# Designing a minibinder against a Nitrospira OB domain

A loop proline, lying near a phenylalanine on a strand, marks the binding site on this OB domain-containing protein from an unclassified Nitrospira. The sequence may be just one domain of the protein.

Target: MADLMAHPEVYDHKAVVVIGSVKDVQTIIDQKGEPTFKFLLADSVGTLKVTSRIPVQNGDQIIVEGTFTRRRQGGRLTVYNEVTAVTIRPLNQFNSDLIG

Starting 86-residue minibinder: ESLREILDRNFKSEEAKRAFARVFRNLARAYAASPVLAGRHSPDSIRRQLSRIRGNFNTQQGDHRLKAPVSDALIAEFFRELRRAQ

This is the structural model for those sequences.
Amino acid sequence: MADLMAHPEVYDHKAVVVIGSVKDVQTIIDQKGEPTFKFLLADSVGTLKVTSRIPVQNGDQIIVEGTFTRRRQGGRLTVYNEVTAVTIRPLNQFNSDLIG
Amino acid sequence: ESLREILDRNFKSEEAKRAFARVFRNLARAYAASPVLAGRHSPDSIRRQLSRIRGNFNTQQGDHRLKAPVSDALIAEFFRELRRAQ
């Protein structure tokens, strides 16, 4: 996460892998009835907004693979940097699979 | 008690019942497929989620919002959908 936050222009529209803890989960239902989950992914460096079709719970420790997008262009309005998740895996299950 | 009977108690509009049933199934399917949640679904967290979704539907449809809590029957039906999707 630190390199991504230091050099966001390098990663714009690129696939990234980020690790952290889930905070502030919100569920958004679109007009077609499809749920989308928005949350903050936090580590010791900072937080990153994630949009996902995959549900998560506050406090989960996860690995997110997805596309990084700098939302704000043009200079007048600053929005935020965001990852659109493609896959999400639990960090403890990932570590357990490597050890076991 | 079937999901249809539960929806009849919660919504007056057939359109609202169909829309909520679609969301209900889509949500259960998403929960079942999530590698992160892995069976960690508490009744209270599901109650809060379903209550939020029901409120959004009632507001969007212009119906008066139901003030009563989401019933245990609806939560039980969600767990049945969750098992069916797994």

All structures and binding outcomes here came from computation, not experiment. Every change was made in the binder and judged against the incumbent, the best design so far.

Initially, the binder's second helix lay across target Ile29, Gly33, Pro35, Phe37 and Pro55, and the following loop reached target Asp60.

## Step 1: Positions 31 and 53

Phenylalanine in place of Tyr31, with threonine in place of Ile53, was expected to enhance affinity. In helix 2, the ring kept target Pro55 but lost Phe37, while the smaller loop threonine only grazed Ile29, where isoleucine had packed. These thinner contacts did not explain the gain. Both changes were kept.

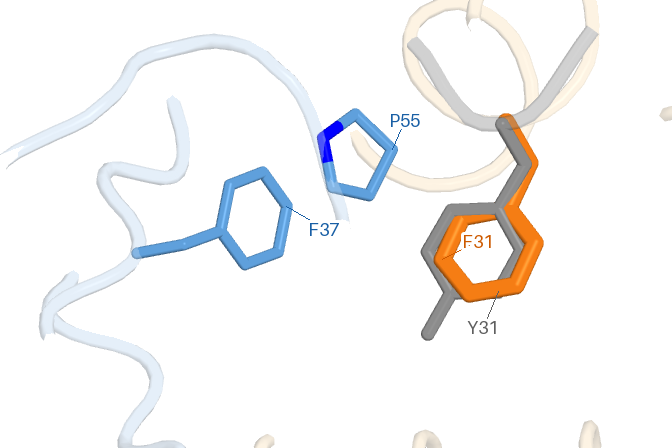
Phenylalanine (orange) in place of Tyr31 (gray), with target Phe37 and Pro55 (blue). These views use one predicted model apiece and draw its polar contacts as dashes; the text goes by what most predictions agree on, which may be fewer bonds.

## Step 2: Positions 26, 27, 30 and 34

Serine in place of Asn26, alanine in place of Leu27, leucine in place of Ala30 and tryptophan in place of Ser34 were expected to reduce affinity sharply. No reliable pose emerged. The original residues had hydrogen-bonded to the backbone of target Gly33 and Pro55 and covered Pro35, Phe37 and Pro55. No single change could be blamed, and the incumbent stayed.

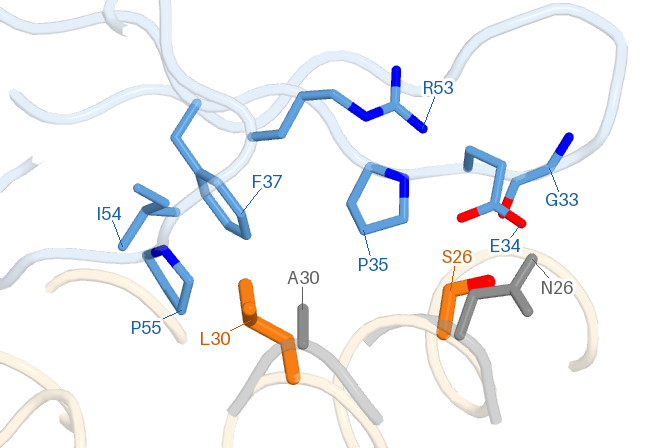
Leucine in place of Ala30 and serine in place of Asn26, laid onto the earlier pose near target Gly33, Phe37 and Pro55.

## Step 3: Positions 23 and 26

With isoleucine in place of Val23 and arginine in place of Asn26, both in helix 2, affinity was expected to hold steady. Isoleucine kept target Ile29 but lost Gly33. Arginine retained the Gly33 backbone hydrogen bond, added another to Lys32 and formed a salt bridge with Glu34. Exposed polar contacts compete with water, which may have limited their value. Neither change was adopted.

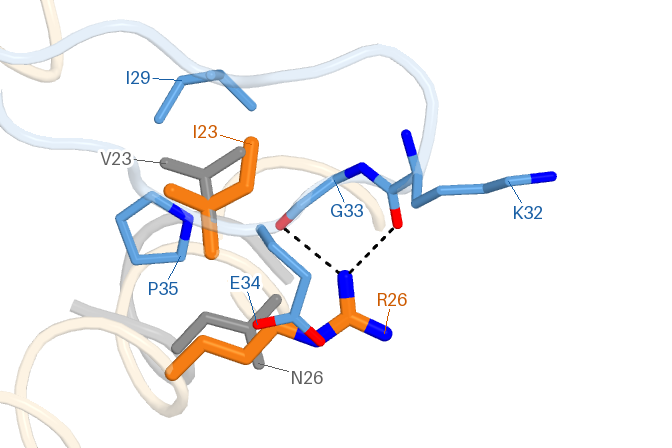
Isoleucine in place of Val23 and arginine in place of Asn26, with target Ile29, Lys32, Gly33 and Glu34.

## Step 4: Position 34

Lysine in place of Ser34 was expected to reduce affinity greatly, and it was dropped. The loop serine had rested against target Pro55 and hydrogen-bonded to its backbone, whereas the variant had no dependable pose. A long, charged side chain probably could not reproduce that close fit.

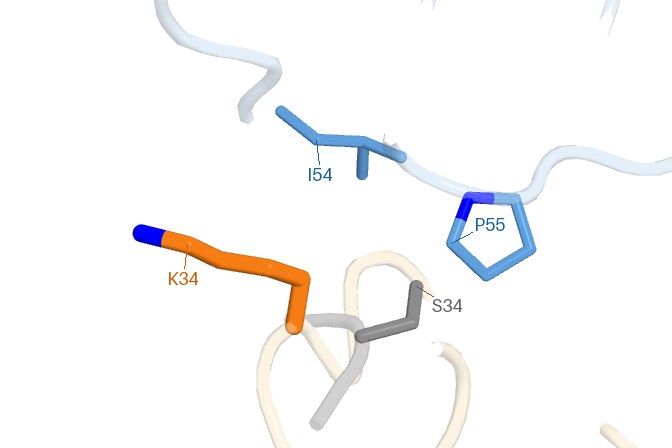
Lysine in place of Ser34, beside target Ile54 and Pro55.

## Step 5: Position 49

Phenylalanine in place of Gln49 was expected to enhance affinity, and it joined the incumbent. This helix 3 position traded a hydrogen bond with target Thr27 for packing against Phe37 and Pro55. Binder Ala30 also gained Phe37, although binder Phe31 loosened from Pro55. Covering two nonpolar rings with a third was apparently worth more than the hydrogen bond.

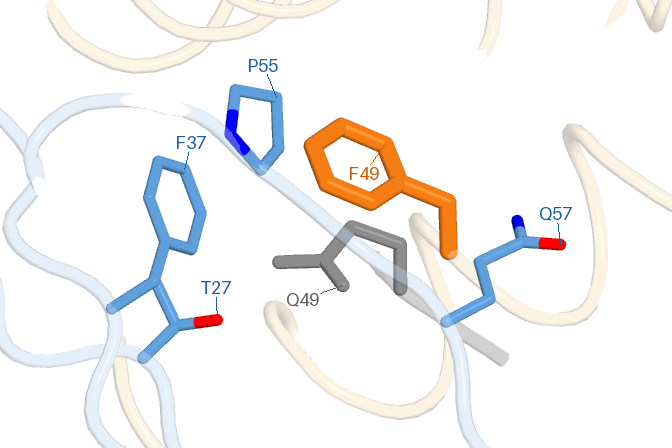
Phenylalanine in place of Gln49, with target Thr27, Phe37 and Pro55.

## Step 6: Position 61

Affinity was expected to remain about the same with leucine in place of Gln61. The glutamine, on the binder's first strand, had only brushed target Ile29 and Asp30, and leucine found no lasting partner. Glutamine stayed.

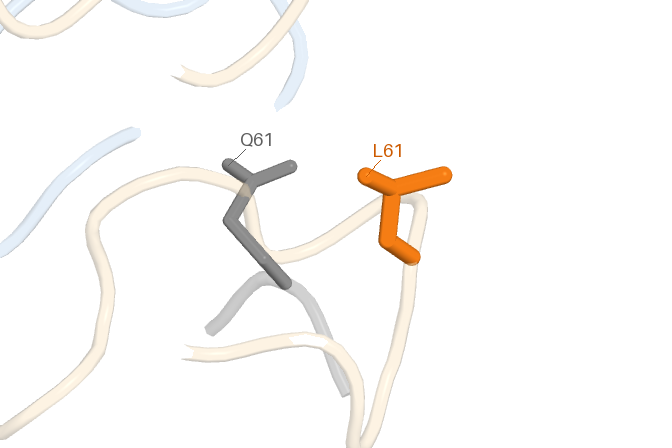
Leucine in place of Gln61, with the old binder laid onto the new pose and no target residue near enough to draw.

## Step 7: Position 30

Glycine in place of Ala30 was expected to reduce affinity severely. Alanine's methyl group had nestled against target Phe37 and Pro55, while glycine scarcely reached Pro55. The change probably left a gap, and glycine's flexibility may also have destabilized helix 2. Alanine was retained.

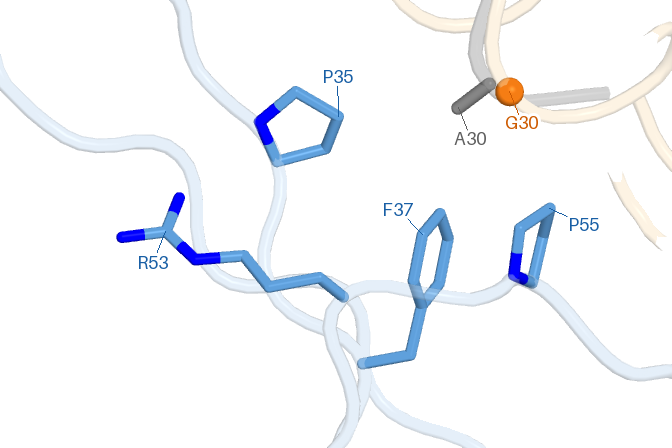
Glycine in place of Ala30, facing target Phe37 and Pro55.

## Step 8: Positions 31 and 52

Tyrosine in place of Phe31, together with asparagine in place of Arg52, was expected to enhance affinity. Either ring at 31 only skimmed target Pro55. The loop arginine had packed against target Val25 and hydrogen-bonded to the Val56 backbone, whereas asparagine lightly touched Val25 and Thr27. The contacts offered no clear reason for the gain. Both changes went forward, restoring the original tyrosine.

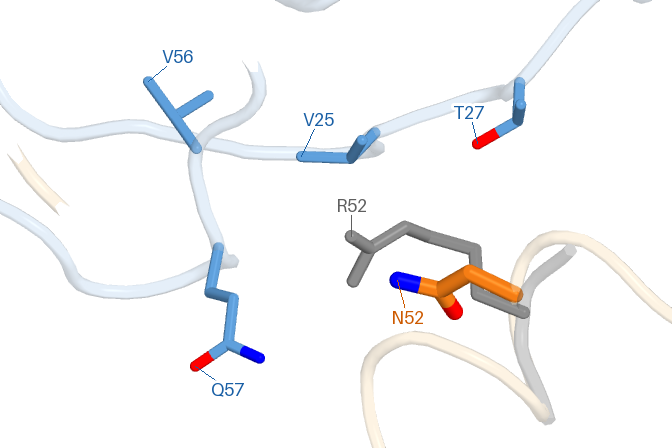
Asparagine in place of Arg52, with target Val25, Thr27 and Val56.

## Step 9: Positions 23, 30, 34 and 48

Threonine in place of Val23, methionine in place of Ala30, valine in place of Ser34 and histidine in place of Arg48 were expected to reduce affinity drastically. The variant had no trustworthy pose and was discarded. Methionine may have crowded target Phe37 and Pro55, and valine lacked serine's hydrogen-bonding hydroxyl, but the four effects could not be separated.

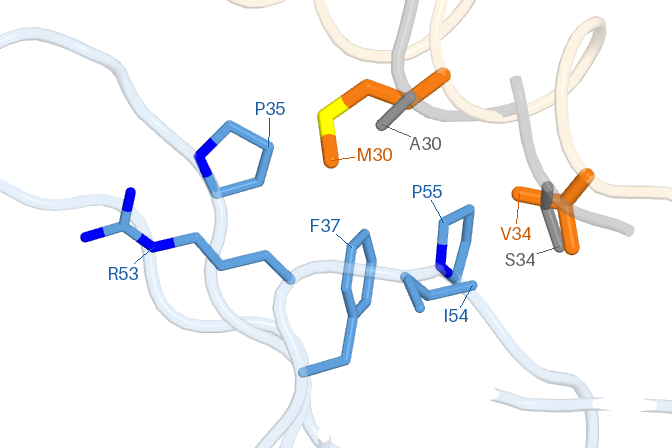
Methionine in place of Ala30 and valine in place of Ser34, near target Phe37 and Pro55.

## Step 10: Positions 23 and 40

Tyrosine in place of Val23 and phenylalanine in place of Arg40 were expected to reduce affinity by a wide margin. Tyrosine kept target Ile29 but lost Gly33. Phenylalanine gave up the loop's salt bridge with target Asp60 and gained nothing, and binder Asn56 lost a hydrogen bond to the target's Thr27 backbone. The missing charge pair plausibly contributed. The incumbent stood.

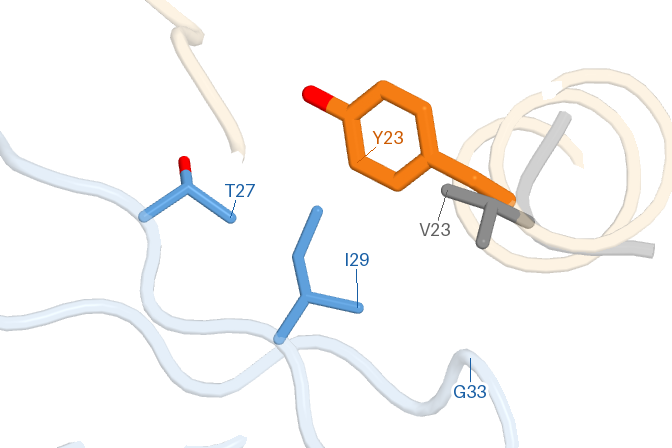
Tyrosine in place of Val23, with target Thr27, Ile29 and Gly33.

## Step 11: Positions 26 and 35

Arginine in place of both Asn26 and Pro35 was expected to reduce affinity, so neither was kept. Arg26 repeated its step 3 contacts. The binder's loop proline had hardly met the target, but Arg35 pressed against target Arg89. Repulsion between these positive charges was a likely cause, as was losing proline's rigidity, though neither was isolated.

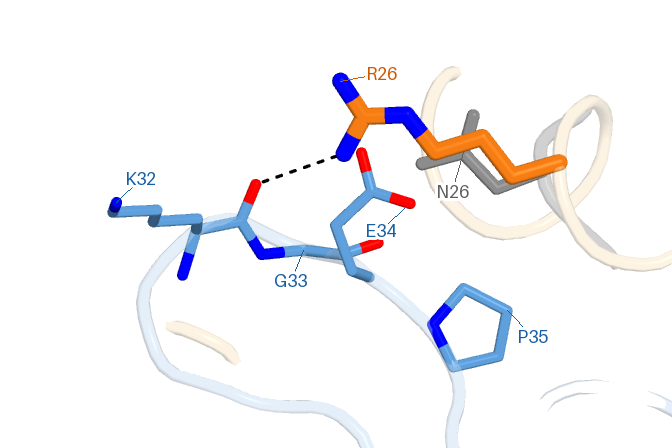
Arginine in place of Asn26, with target Lys32, Gly33, Glu34 and Pro35.

## Step 12: Positions 49 and 52

Leucine in place of Phe49, paired with aspartate in place of Asn52, was expected to reduce affinity. Leucine lost target Phe37 and Pro55, aspartate had no stable contact, and binder Ser45 lost its backbone hydrogen bond to target Gln57. Binder Tyr31 took up contact with both rings, apparently without compensating. The pair was rejected.

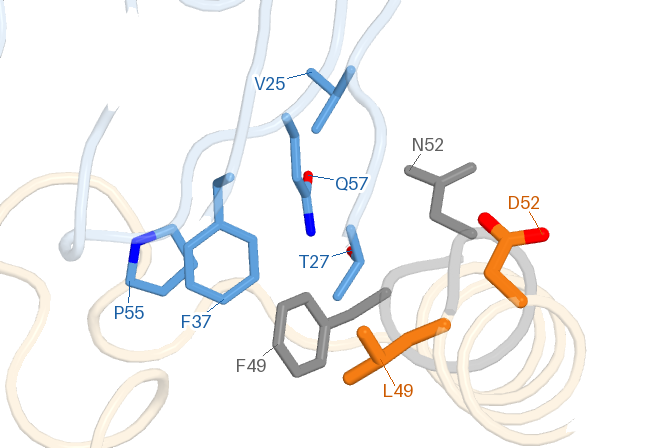
Leucine in place of Phe49 and aspartate in place of Asn52, with target Val25, Thr27, Phe37 and Pro55.

## Step 13: Positions 30 and 57

With valine in place of Ala30 and leucine in place of Phe57, the design was expected to have reduced affinity. The pose shifted: valine kept target Pro55 but lost Phe37, while the strand leucine packed along target Thr27, Ile28 and Ile29. Branched valine may have been too bulky for alanine's niche. Neither change was retained.

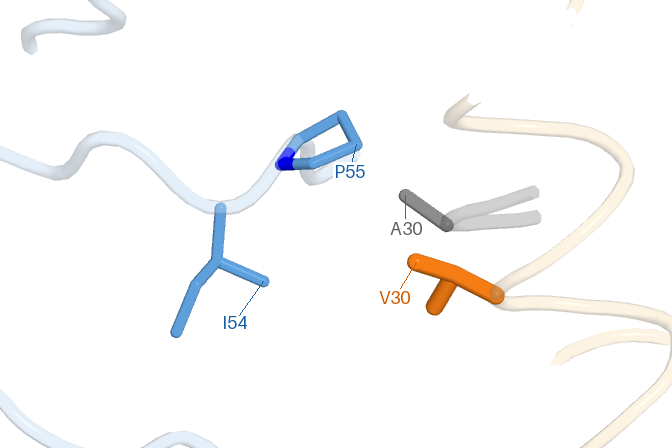
Valine in place of Ala30 near target Ile54 and Pro55, with the old binder laid onto the new pose.

## Step 14: Position 12

Serine in place of Lys12 was expected to leave affinity essentially unchanged. Neither residue in this loop engaged the target, although binder Gln60 picked up target Ile29. The incumbent remained.

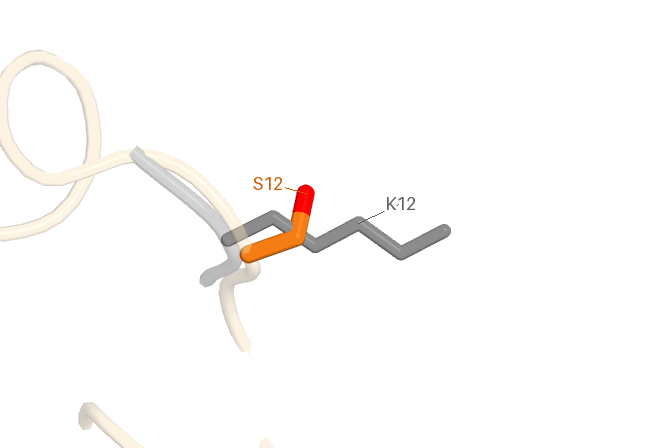
Serine in place of Lys12, with no target residue close enough to show.

## Step 15: Positions 12, 48, 58 and 79

Serine in place of Lys12, alanine in place of Arg48, glutamate in place of Asn58 and arginine in place of Phe79 were together expected to enhance affinity. Only position 48, in helix 3, grazed the target, at Gln57 as before. Elsewhere, binder Thr59 and Gln61 gained packing against target Ile29, and Gln61 hydrogen-bonded to the Asp30 backbone, while contacts with Thr27 were lost. The benefit was probably indirect, through settling of the binder's strand. All four changes were kept.

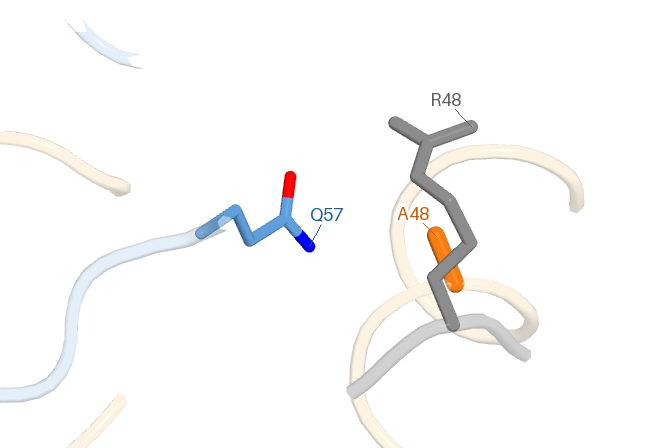
Alanine in place of Arg48, beside target Gln57.

## Step 16: Positions 40 and 48

Tryptophan in place of Arg40 and glutamate in place of Ala48 were expected to reduce affinity. Glutamate packed against target Gln57, but tryptophan forfeited arginine's hydrogen bond to Gln57 and salt bridge with Asp60. As in step 10, a ring seemed a poor substitute for the charge, though again it was not tested alone. Both were dropped.

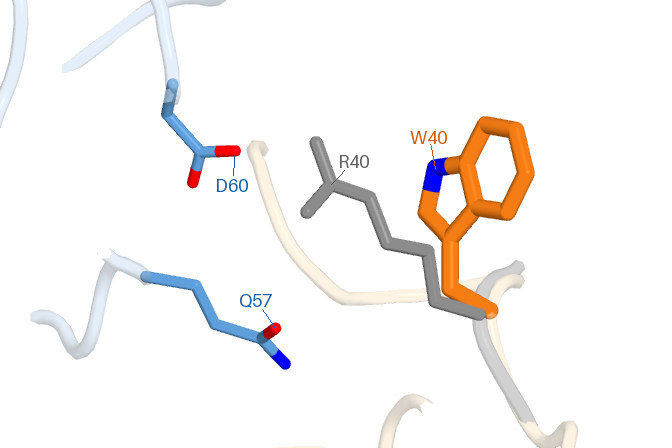
Tryptophan in place of Arg40, with target Gln57 and Asp60.

## What the predictions favor

The best design came from step 15. It had a confidently modelled interface and much higher predicted affinity than the start, and carried Ser12, Ala48, Phe49, Asn52, Thr53, Glu58 and Arg79.

Final design: ESLREILDRNFSSEEAKRAFARVFRNLARAYAASPVLAGRHSPDSIRAFLSNTRGNFETQQGDHRLKAPVSDALIAEFRRELRRAQ

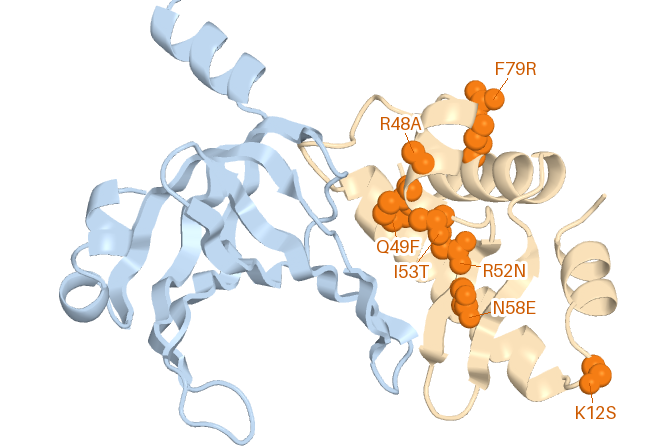
The final complex, with the target pale blue, the binder pale orange and side chains that differ from the start as orange spheres.

The predictions favored close nonpolar cover of target Phe37 and Pro55, with an aromatic ring at binder position 49, alanine at 30 and a small hydrogen-bonding serine at 34. Binder Leu27, Val36 and Leu37 extended that packing. At the edges, the favored design had binder Arg40 opposite target Asp60, Asn26 bonded to the Gly33 backbone, and Val23, Thr59 and Gln61 against Ile29.

The clearest things to avoid were glycine at binder position 30 and lysine at 34. Evidence from combined changes also argued against bulk at 30, an aromatic ring at 40 and a positive charge facing target Arg89.